Side-chain swaps in a nanobody against a SUKH-3 domain protein

A strand-borne tryptophan is the most distinctive residue of this site on a SUKH-3 domain containing protein from Actinomycetes. The site also takes in other hydrophobic strand residues, two helix ends and several acidic loop residues.

Target sequence: MASRFGRLPDGWTLARVAQVAMAEDAALMPLHTPVLLDGTPVQPSLIIQVGGLCVVREDGYLVGGMDDSGVISCWASYGDDLADVLRGL

Starting nanobody (VHH) sequence: EVQLVESGGGLVQAGGSLRLFCAASGFTVSSYTMAWLRQAPGKRREWVALITPRGNTFYAKSVKDRFTISRDNAKNTVSLQMNSLKPEDTAIYFCAKLGRTAASSYDSWGQGTQVTVSS

Co-folded model of the target and the binder:
């Protein structure tokens, strides 16, 4: 049925995500997690928690943070390369 | 015992500038992503700016090009320079330390400093 979580790009693991971001670990978030871009809901295809931040794929990659109510607000956009986003953290 | 103490808030006229400071103790600021958040009356706390251990910076769209986050590793402080202030920037501003684990967004934050921008 519908995937609860998104899929990392080919060749990626959560360990590699954490390593590139210089974080202790990384985790996937459920795709139903509310995500806003400039206050407007978006539908993510991948949500990664890493380094206290969230990396979200919609068309390209977005960076944001999760608030106390579990909503992710994104404030920066990147292209389509996950490594570039993670190195920018 | 991690501690974060914000200062530099106050009353300022629209178009003015203000610089906030965050004094950190119990950890090294350059080892963690540090952030400024703000909370206006009746609104959710929102991210304003952050600086990563690599020194890369991110800004909310509403403050980009007006606010600058920086850090002074020798003094173990983080600063927020706020220019071209608007009444909608009125809020309590918090300095926050982000954890390095995926399960934690925040480890610590201070008590906040009030910024009030009059029209």
């Amino acid at each position: 049925m519908a995937s609860r979580f998104g899929r990392l790009p080919d060749g990626w693991t959560l360990a590699r995500v954490a390593q590139v971001a210089m974080a202790e670990d990384a985790a996937l978030m459920p795709l139903h997690t509310p995500v806003l871009l400039d206050g407007t809901p978006v539908q993510p295809s991948l949500i990664i928690q890493v380094g206290g931040l969230c990396v979200v794929r919609e068309d390209g990659y977005l960076v944001g943070g999760m608030d106390d109510s579990g909503v992710i607000s994104c404030w920066a956009s990147y292209g389509d390369d996950l490594a570039d986003v993670l190195r920018g953290l | 015992e991690v501690q974060l103490v914000e200062s530099g808030g106050g009353l300022v006229q629209a178009g003015g500038s203000l610089r906030l400071f965050c004094a950190a103790s119990g950890f090294t600021v350059s080892s963690y992503t540090m952030a400024w958040l703000r909370q206006a009356p009746g609104k959710r706390r929102e991210w304003v700016a952050l600086i990563t251990p690599r020194g890369n910076t991110f800004y909310a769209k509403s403050v980009k090009d007006r606010f600058t986050i920086s850090r002074d590793n020798a003094k173990n402080t983080v600063s927020l320079q706020m220019n071209s202030l608007k009444p909608e920037d009125t809020a309590i501003y918090f300095c926050a330390k982000l954890g390095r684990t995926a399960a934690s967004s925040y480890d610590s934050w201070g008590q906040g400093t009030q910024v009030t921008v009059s029209s």

Numbering is sequential along each chain and follows no antibody scheme. All structures and effects on binding described here are computational predictions, not experimental measurements.

At the start, the binder's W47 and L50 rest on target W75, CDR2 reaches the helix ends, and CDR3 runs along the target loop from E24 to A27. Each variant is made from, and compared with, the best design so far, called the working design.

R54→Q + L98→Y ranks far lower. In CDR2, R54 hydrogen-bonds to the backbone of target V20, L86, R87 and L89, while L98 in CDR3 lies against target G52 and L53. The variant cannot be placed reliably. Glutamine may be too short to bridge the helix ends, or tyrosine too bulky, but the effects cannot be separated.

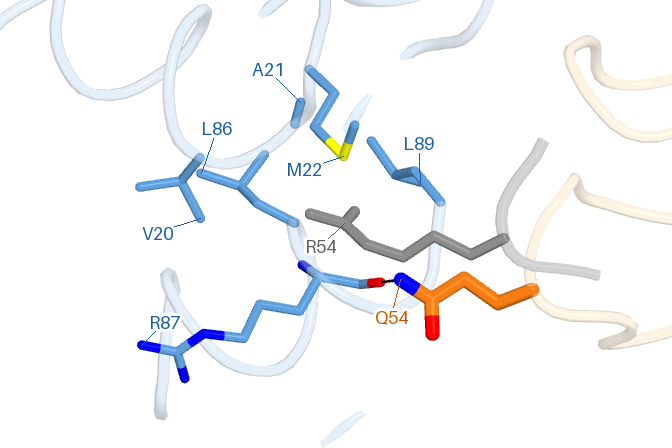
R54→Q beside target V20, A21, M22, L86, R87 and L89, with the old side chain gray, the new one orange and target residues blue. The close-ups each come from a single predicted structure, whose polar contacts are dashed; the text goes by what most predictions agree on, which may be fewer bonds.

With Y59→L + G99→P, predicted binding is improved. CDR2 position 59 only grazes target W75, before and after. In CDR3, the glycine brushes target G51 and G52, whereas proline packs against G52 and shares a backbone hydrogen bond with it. Proline may hold the loop in a suitable shape, though neither swap is tested alone. Both enter the working design.

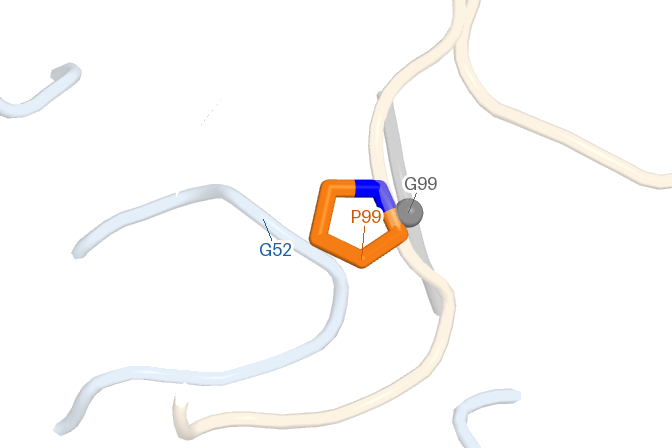
G99→P beside target G52.

T52→V + R54→E is strongly disfavored by the calculation. In CDR2, T52 leans on target L89 and R54 bonds to the helix ends, but no dependable arrangement emerges for the variant. Glutamate cannot donate arginine's hydrogen bonds, and its charge probably suits the backbone carbonyls there poorly.

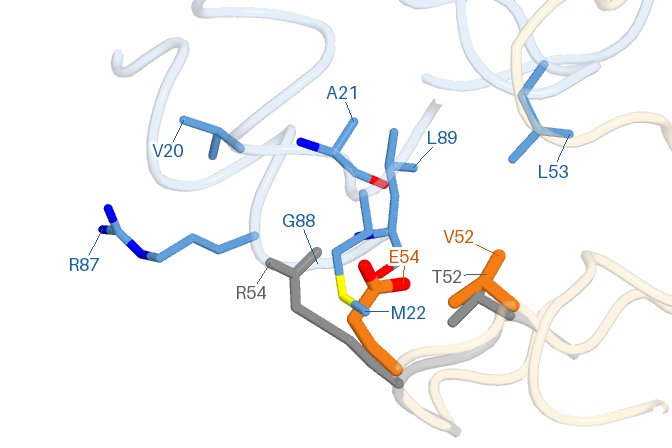
T52→V + R54→E, laid onto the earlier design's pose, with target V20, A21, M22, L53, R87, G88 and L89.

F58→A makes the modelled interaction much weaker. This CDR2 phenylalanine spans target V63, W75, A76 and Y78 in the working design. Alanine reaches only W75, and framework R44 loses its hydrogen bond to target S69. A methyl group apparently leaves too much of the hydrophobic patch uncovered.

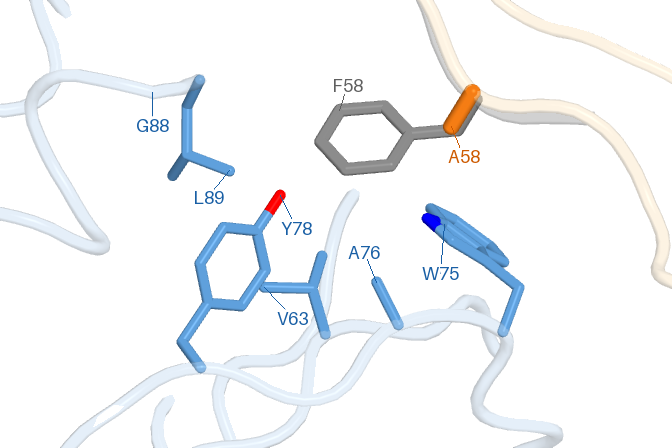
F58→A with target V63, W75, A76 and Y78.

Predicted affinity is far lower for P99→S + A102→S, both in CDR3. S99 keeps the backbone bond to target G52, but neither it nor binder L98 packs there any longer. S102 keeps the backbone bonds to target D25 and Q49 and adds a side-chain bond to D25, while losing target A27. Binder R44 gains a salt bridge to target D67, yet the new polar contacts seem not to repay the lost packing.

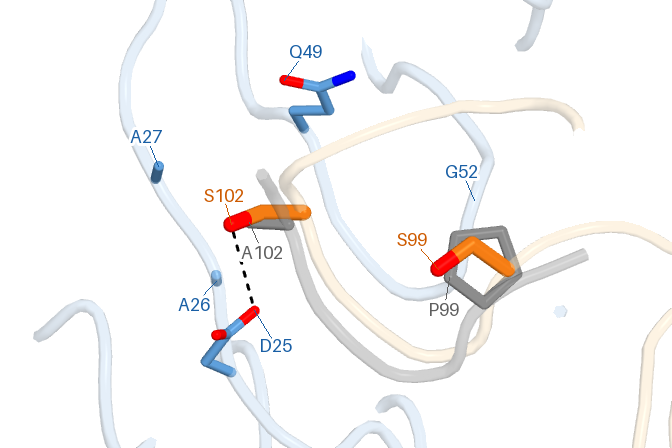
P99→S + A102→S with target D25, A26, A27, Q49 and G52.

L98→S + T101→E sharply reduces predicted binding. Serine gives up the leucine's packing on target G52 and L53. In CDR3, T101 rests against target E24, so glutamate there brings two negative charges together. Binder F58 also loses target V63 and A76. Repulsion and thinner packing plausibly outweigh the gains, which include a salt bridge from framework K61 to target D38.

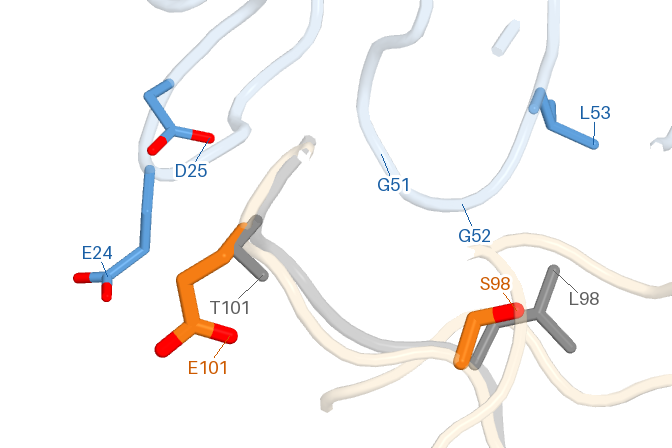
L98→S + T101→E with target E24, D25, G51, G52 and L53.

N56→D + A102→I ranks far below the working design. N56 in CDR2 touches target G88 and bonds to its backbone, and binder A102 fits against target D25, A26, A27 and Q49. The variant's placement is uncertain. Aspartate lacks the amide's hydrogen-bond donor and isoleucine may crowd the loop, so either could be responsible.

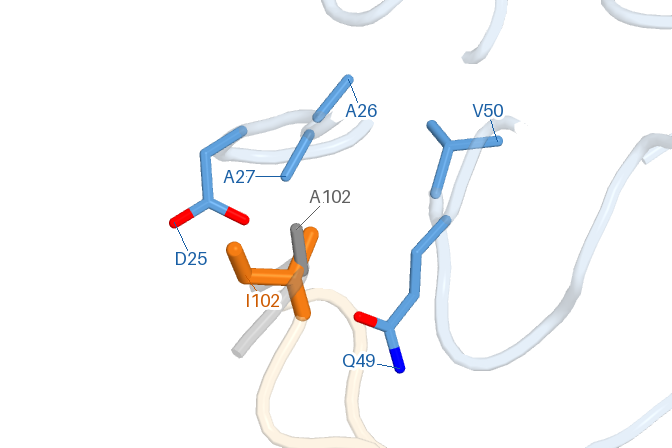
A102→I with target D25, A26, A27, Q49 and V50.

For F58→V, predicted affinity is lower. Valine holds on to target W75 but misses V63, A76 and Y78. Binder L50 picks up target L53, while binder R44 releases target S69. Hydrophobic character without the ring's reach appears insufficient.

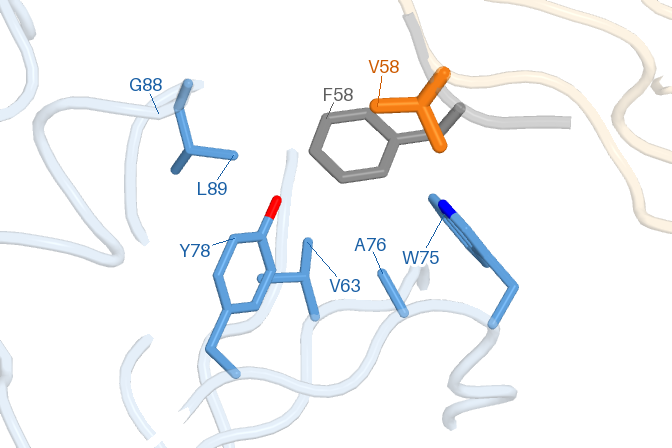
F58→V with target V63, W75, A76 and Y78.

The calculation strongly disfavors T33→F + P99→S. T33 in CDR1 scarcely meets target G51, whereas phenylalanine settles on target L53 and L89. S99 again keeps its backbone bond to target G52 without the packing. Binder R44, L50 and F58 lose target S69, W75 and V63, respectively. The new ring may displace its neighbours, but removing proline could also explain the result.

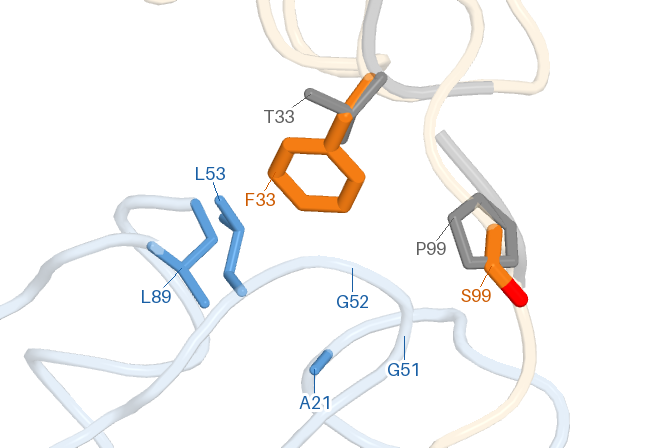
T33→F + P99→S with target A21, G51, G52, L53 and L89.

With R54→I + R100→N, the modelled interaction gets weaker. Isoleucine trades the arginine's hydrogen bonds at the helix ends for packing on target G88. In CDR3, N100 retains the backbone bond to target E24 but loses the salt bridge and packing. Each swap removes a positive charge from a place that seems to suit one.

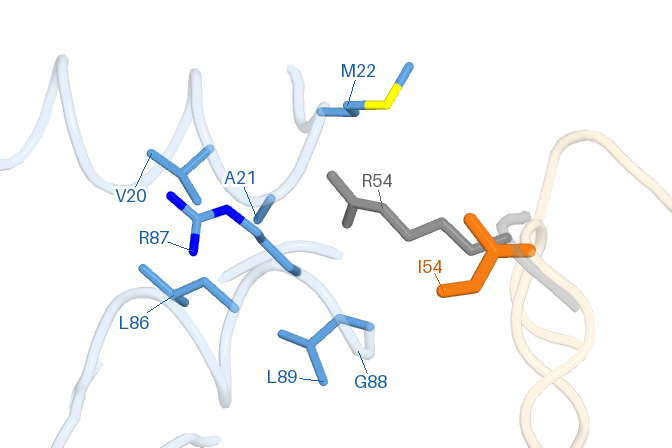
R54→I with target V20, M22, L86, R87, G88 and L89.

F58→L + R100→F leaves predicted binding greatly reduced. It removes both the ring covering the target's W75 and Y78 patch and the charge paired with target E24. Either loss could matter, but the modelled complex is too uncertain to show what the replacements do.

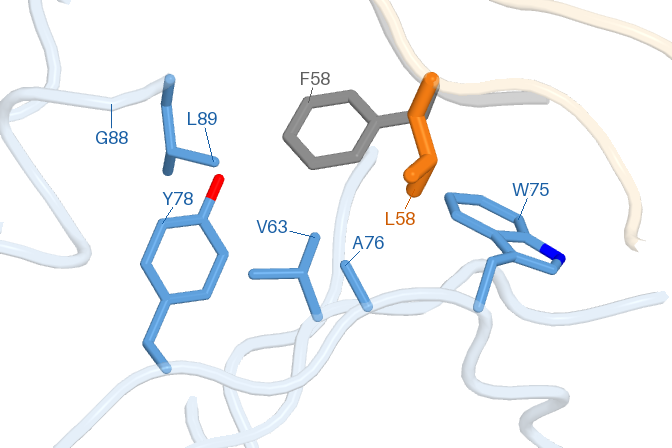
F58→L, laid onto the earlier design's pose, with target V63, W75, A76 and Y78.

A103→Y ranks lower. This CDR3 alanine only skims target Q49, and tyrosine makes similarly marginal contact with target Q49 and G52. The contacts do not explain the decline.

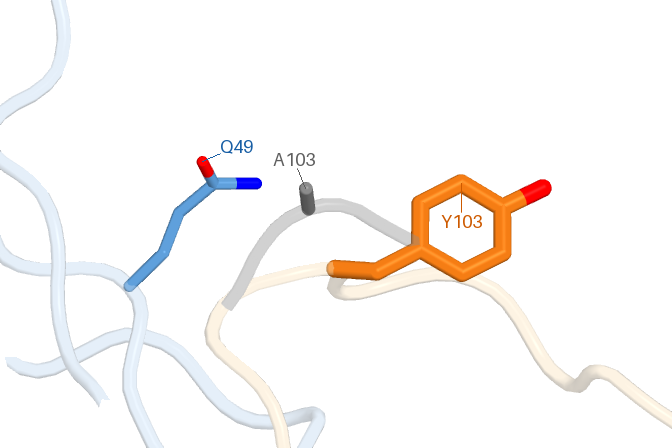
A103→Y beside target Q49.

F58→T gives a much lower predicted affinity. Threonine stays on target W75 and forms a hydrogen bond to target Y78, but the ring's wider packing disappears, as does the bond from binder R54 to target L89. A polar contact seems a poor substitute for covering this surface.

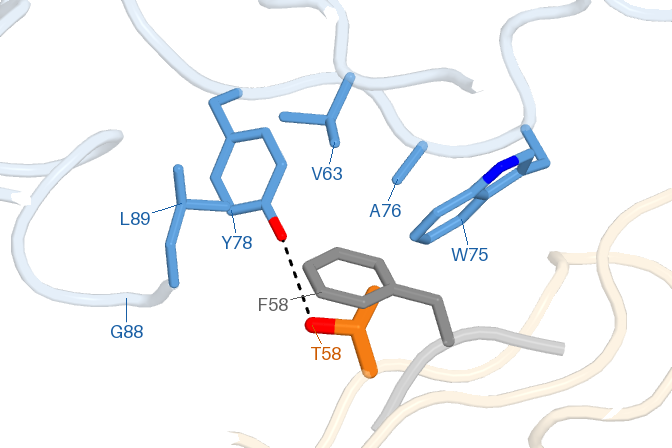
F58→T with target V63, W75, A76 and Y78.

L98→W is heavily disfavored by the calculation. Tryptophan keeps the contact with target G52 but loses L53. Next door, binder P99 stops packing on G52 and binder R100 loses its salt bridge to target E24, suggesting that the large ring pushes CDR3 out of position.

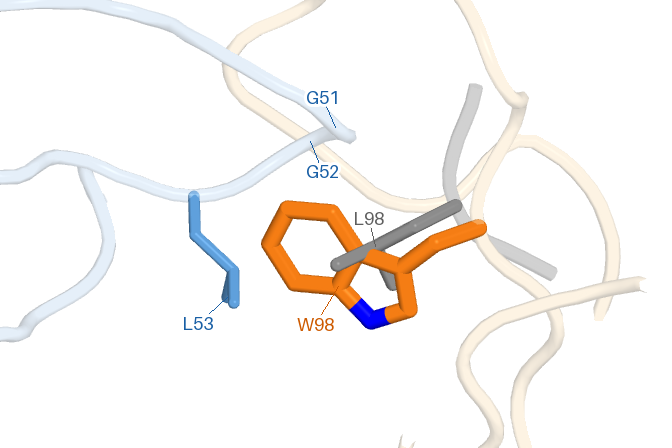
L98→W with target G51, G52 and L53.

With L50→P, the modelled interaction gets stronger. Leucine at this CDR2 position meets target W75, and proline meets both W75 and L53. Binder T33 and W47 also close onto L53, and T33 bonds to the backbone of target G51. Binder L98, P99 and A102 lose packing on target L53, G52 and Q49, respectively. The compact ring may let this face of the nanobody sit closer. The swap joins the working design.

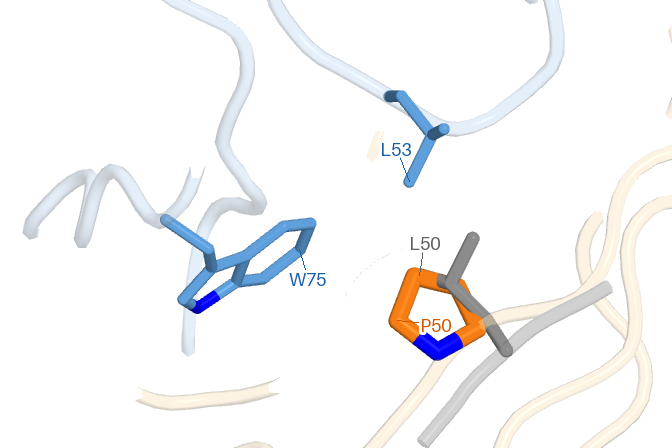
L50→P with target L53 and W75.

T33→G + P53→R ranks higher. Glycine gives up the threonine's contacts with target G51 and L53, while arginine in CDR2 reaches target M22 from a position that had no consistent partner. In CDR3, L98 moves from target G52 to L53, P99 packs on G52 again, and the S104 backbone bonds to target Q49. Extra room at 33, the new M22 contact or both may be responsible. The two swaps are carried forward.

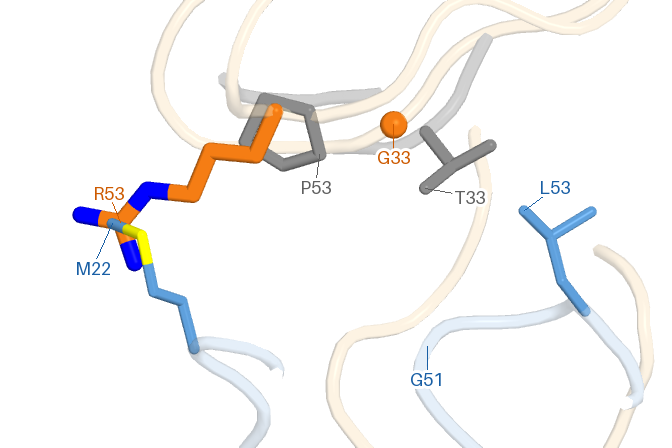
T33→G + P53→R with target M22, G51 and L53.

Predicted binding is reduced by F58→I. Isoleucine retains target V63 and W75 and adds a backbone hydrogen bond to W75, but falls short of A76 and Y78. Binder R53 and K61 lose packing on target M22 and D38, respectively, although binder S105 gains some on target M66. A branched aliphatic group apparently cannot match the flat ring's coverage.

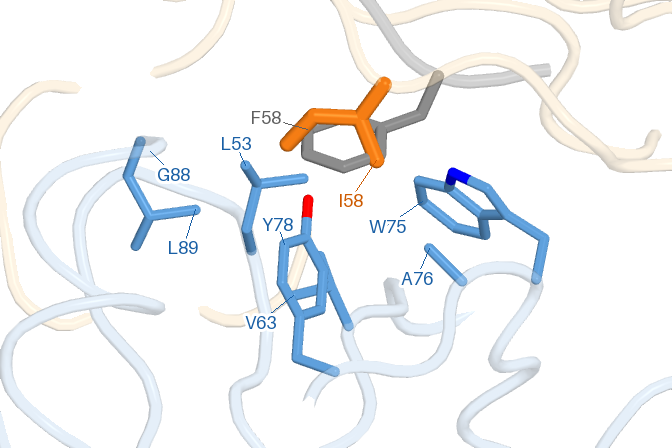
F58→I with target L53, V63, W75, A76 and Y78.

L98→V + S105→R makes the modelled interaction far weaker. Valine keeps target L53 and adds G52. In CDR3, S105 bonds to the backbone of target M66, whereas arginine lies on M66 and bonds to the backbone of target D67. Hydrogen bonds appear elsewhere, but framework R45 loses its salt bridge to target D68, and binder P50 and R54 lose target L53 and L86, respectively. The pair may shift the whole interface unfavorably.

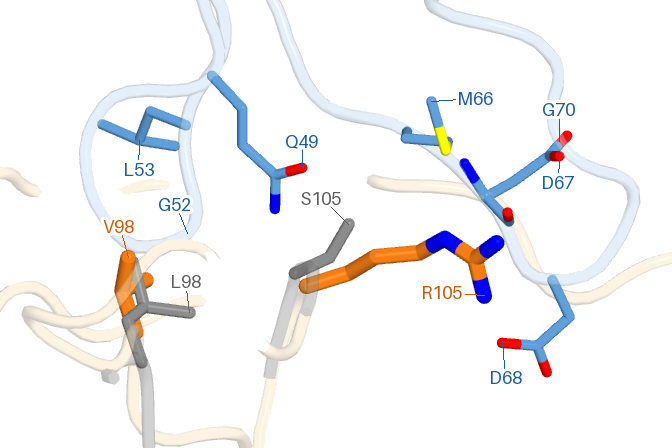
L98→V + S105→R with target G52, L53, M66, D67 and D68.

For R100→I, predicted affinity is far lower. Arginine engages target E24 through a backbone bond, packing and a salt bridge. Isoleucine instead lies against target D68, on a different loop, and binder W47, P50 and R53 all lose contacts. The nanobody appears to reorient, which suggests that the charge pair helps to position it.

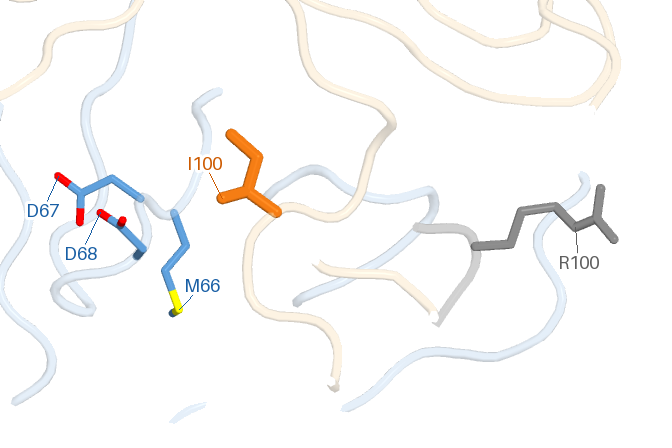
R100→I, with the old binder laid onto the new pose, beside target M66, D67 and D68.

The best design overall carries T33→G + L50→P + P53→R + Y59→L + G99→P. It ranks far higher than the starting nanobody, and its interface is predicted with confidence.

Final sequence: EVQLVESGGGLVQAGGSLRLFCAASGFTVSSYGMAWLRQAPGKRREWVAPITRRGNTFLAKSVKDRFTISRDNAKNTVSLQMNSLKPEDTAIYFCAKLPRTAASSYDSWGQGTQVTVSS

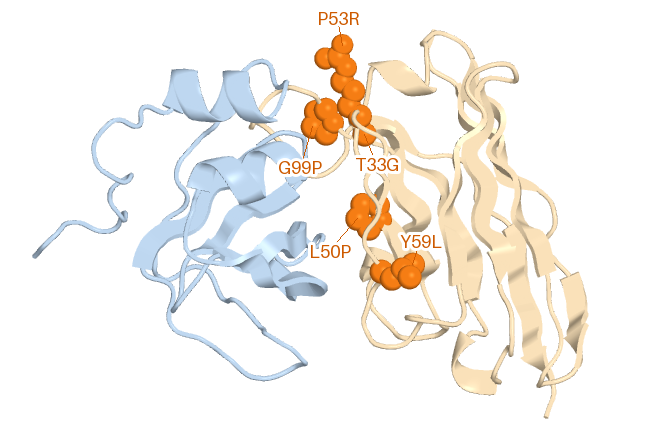
The whole final complex, with the target pale blue, the binder pale orange and the side chains that differ from the start as orange spheres.

Against this target, the predictions favor close hydrophobic coverage of the strands. Binder W47 and a compact P50 share target L53 and W75, while F58 extends across target V63, W75, A76 and Y78. Position 58 has the clearest evidence, since alanine, valine, threonine and isoleucine each rank below phenylalanine as single swaps. At the helix ends, the favored designs present hydrogen-bond donors, R54 and N56, to the target backbone, with R53 on target M22 and glycine at binder position 33. These last preferences rest on paired swaps.

In CDR3, the predictions favor leucine at 98 against target L53, proline at 99 against target G52, arginine at 100 paired with target E24, an uncharged T101, and small alanines at 102 and 103. Framework R45 and K61 add salt bridges to target D68 and D38, respectively. The calculation disfavors large aromatic groups at binder positions 98 and 103 and loss of the arginine at 100. Variants with acidic residues at 54, 56 or 101 also rank far lower, as do those that trade close packing for an extra hydrogen bond from a side-chain hydroxyl.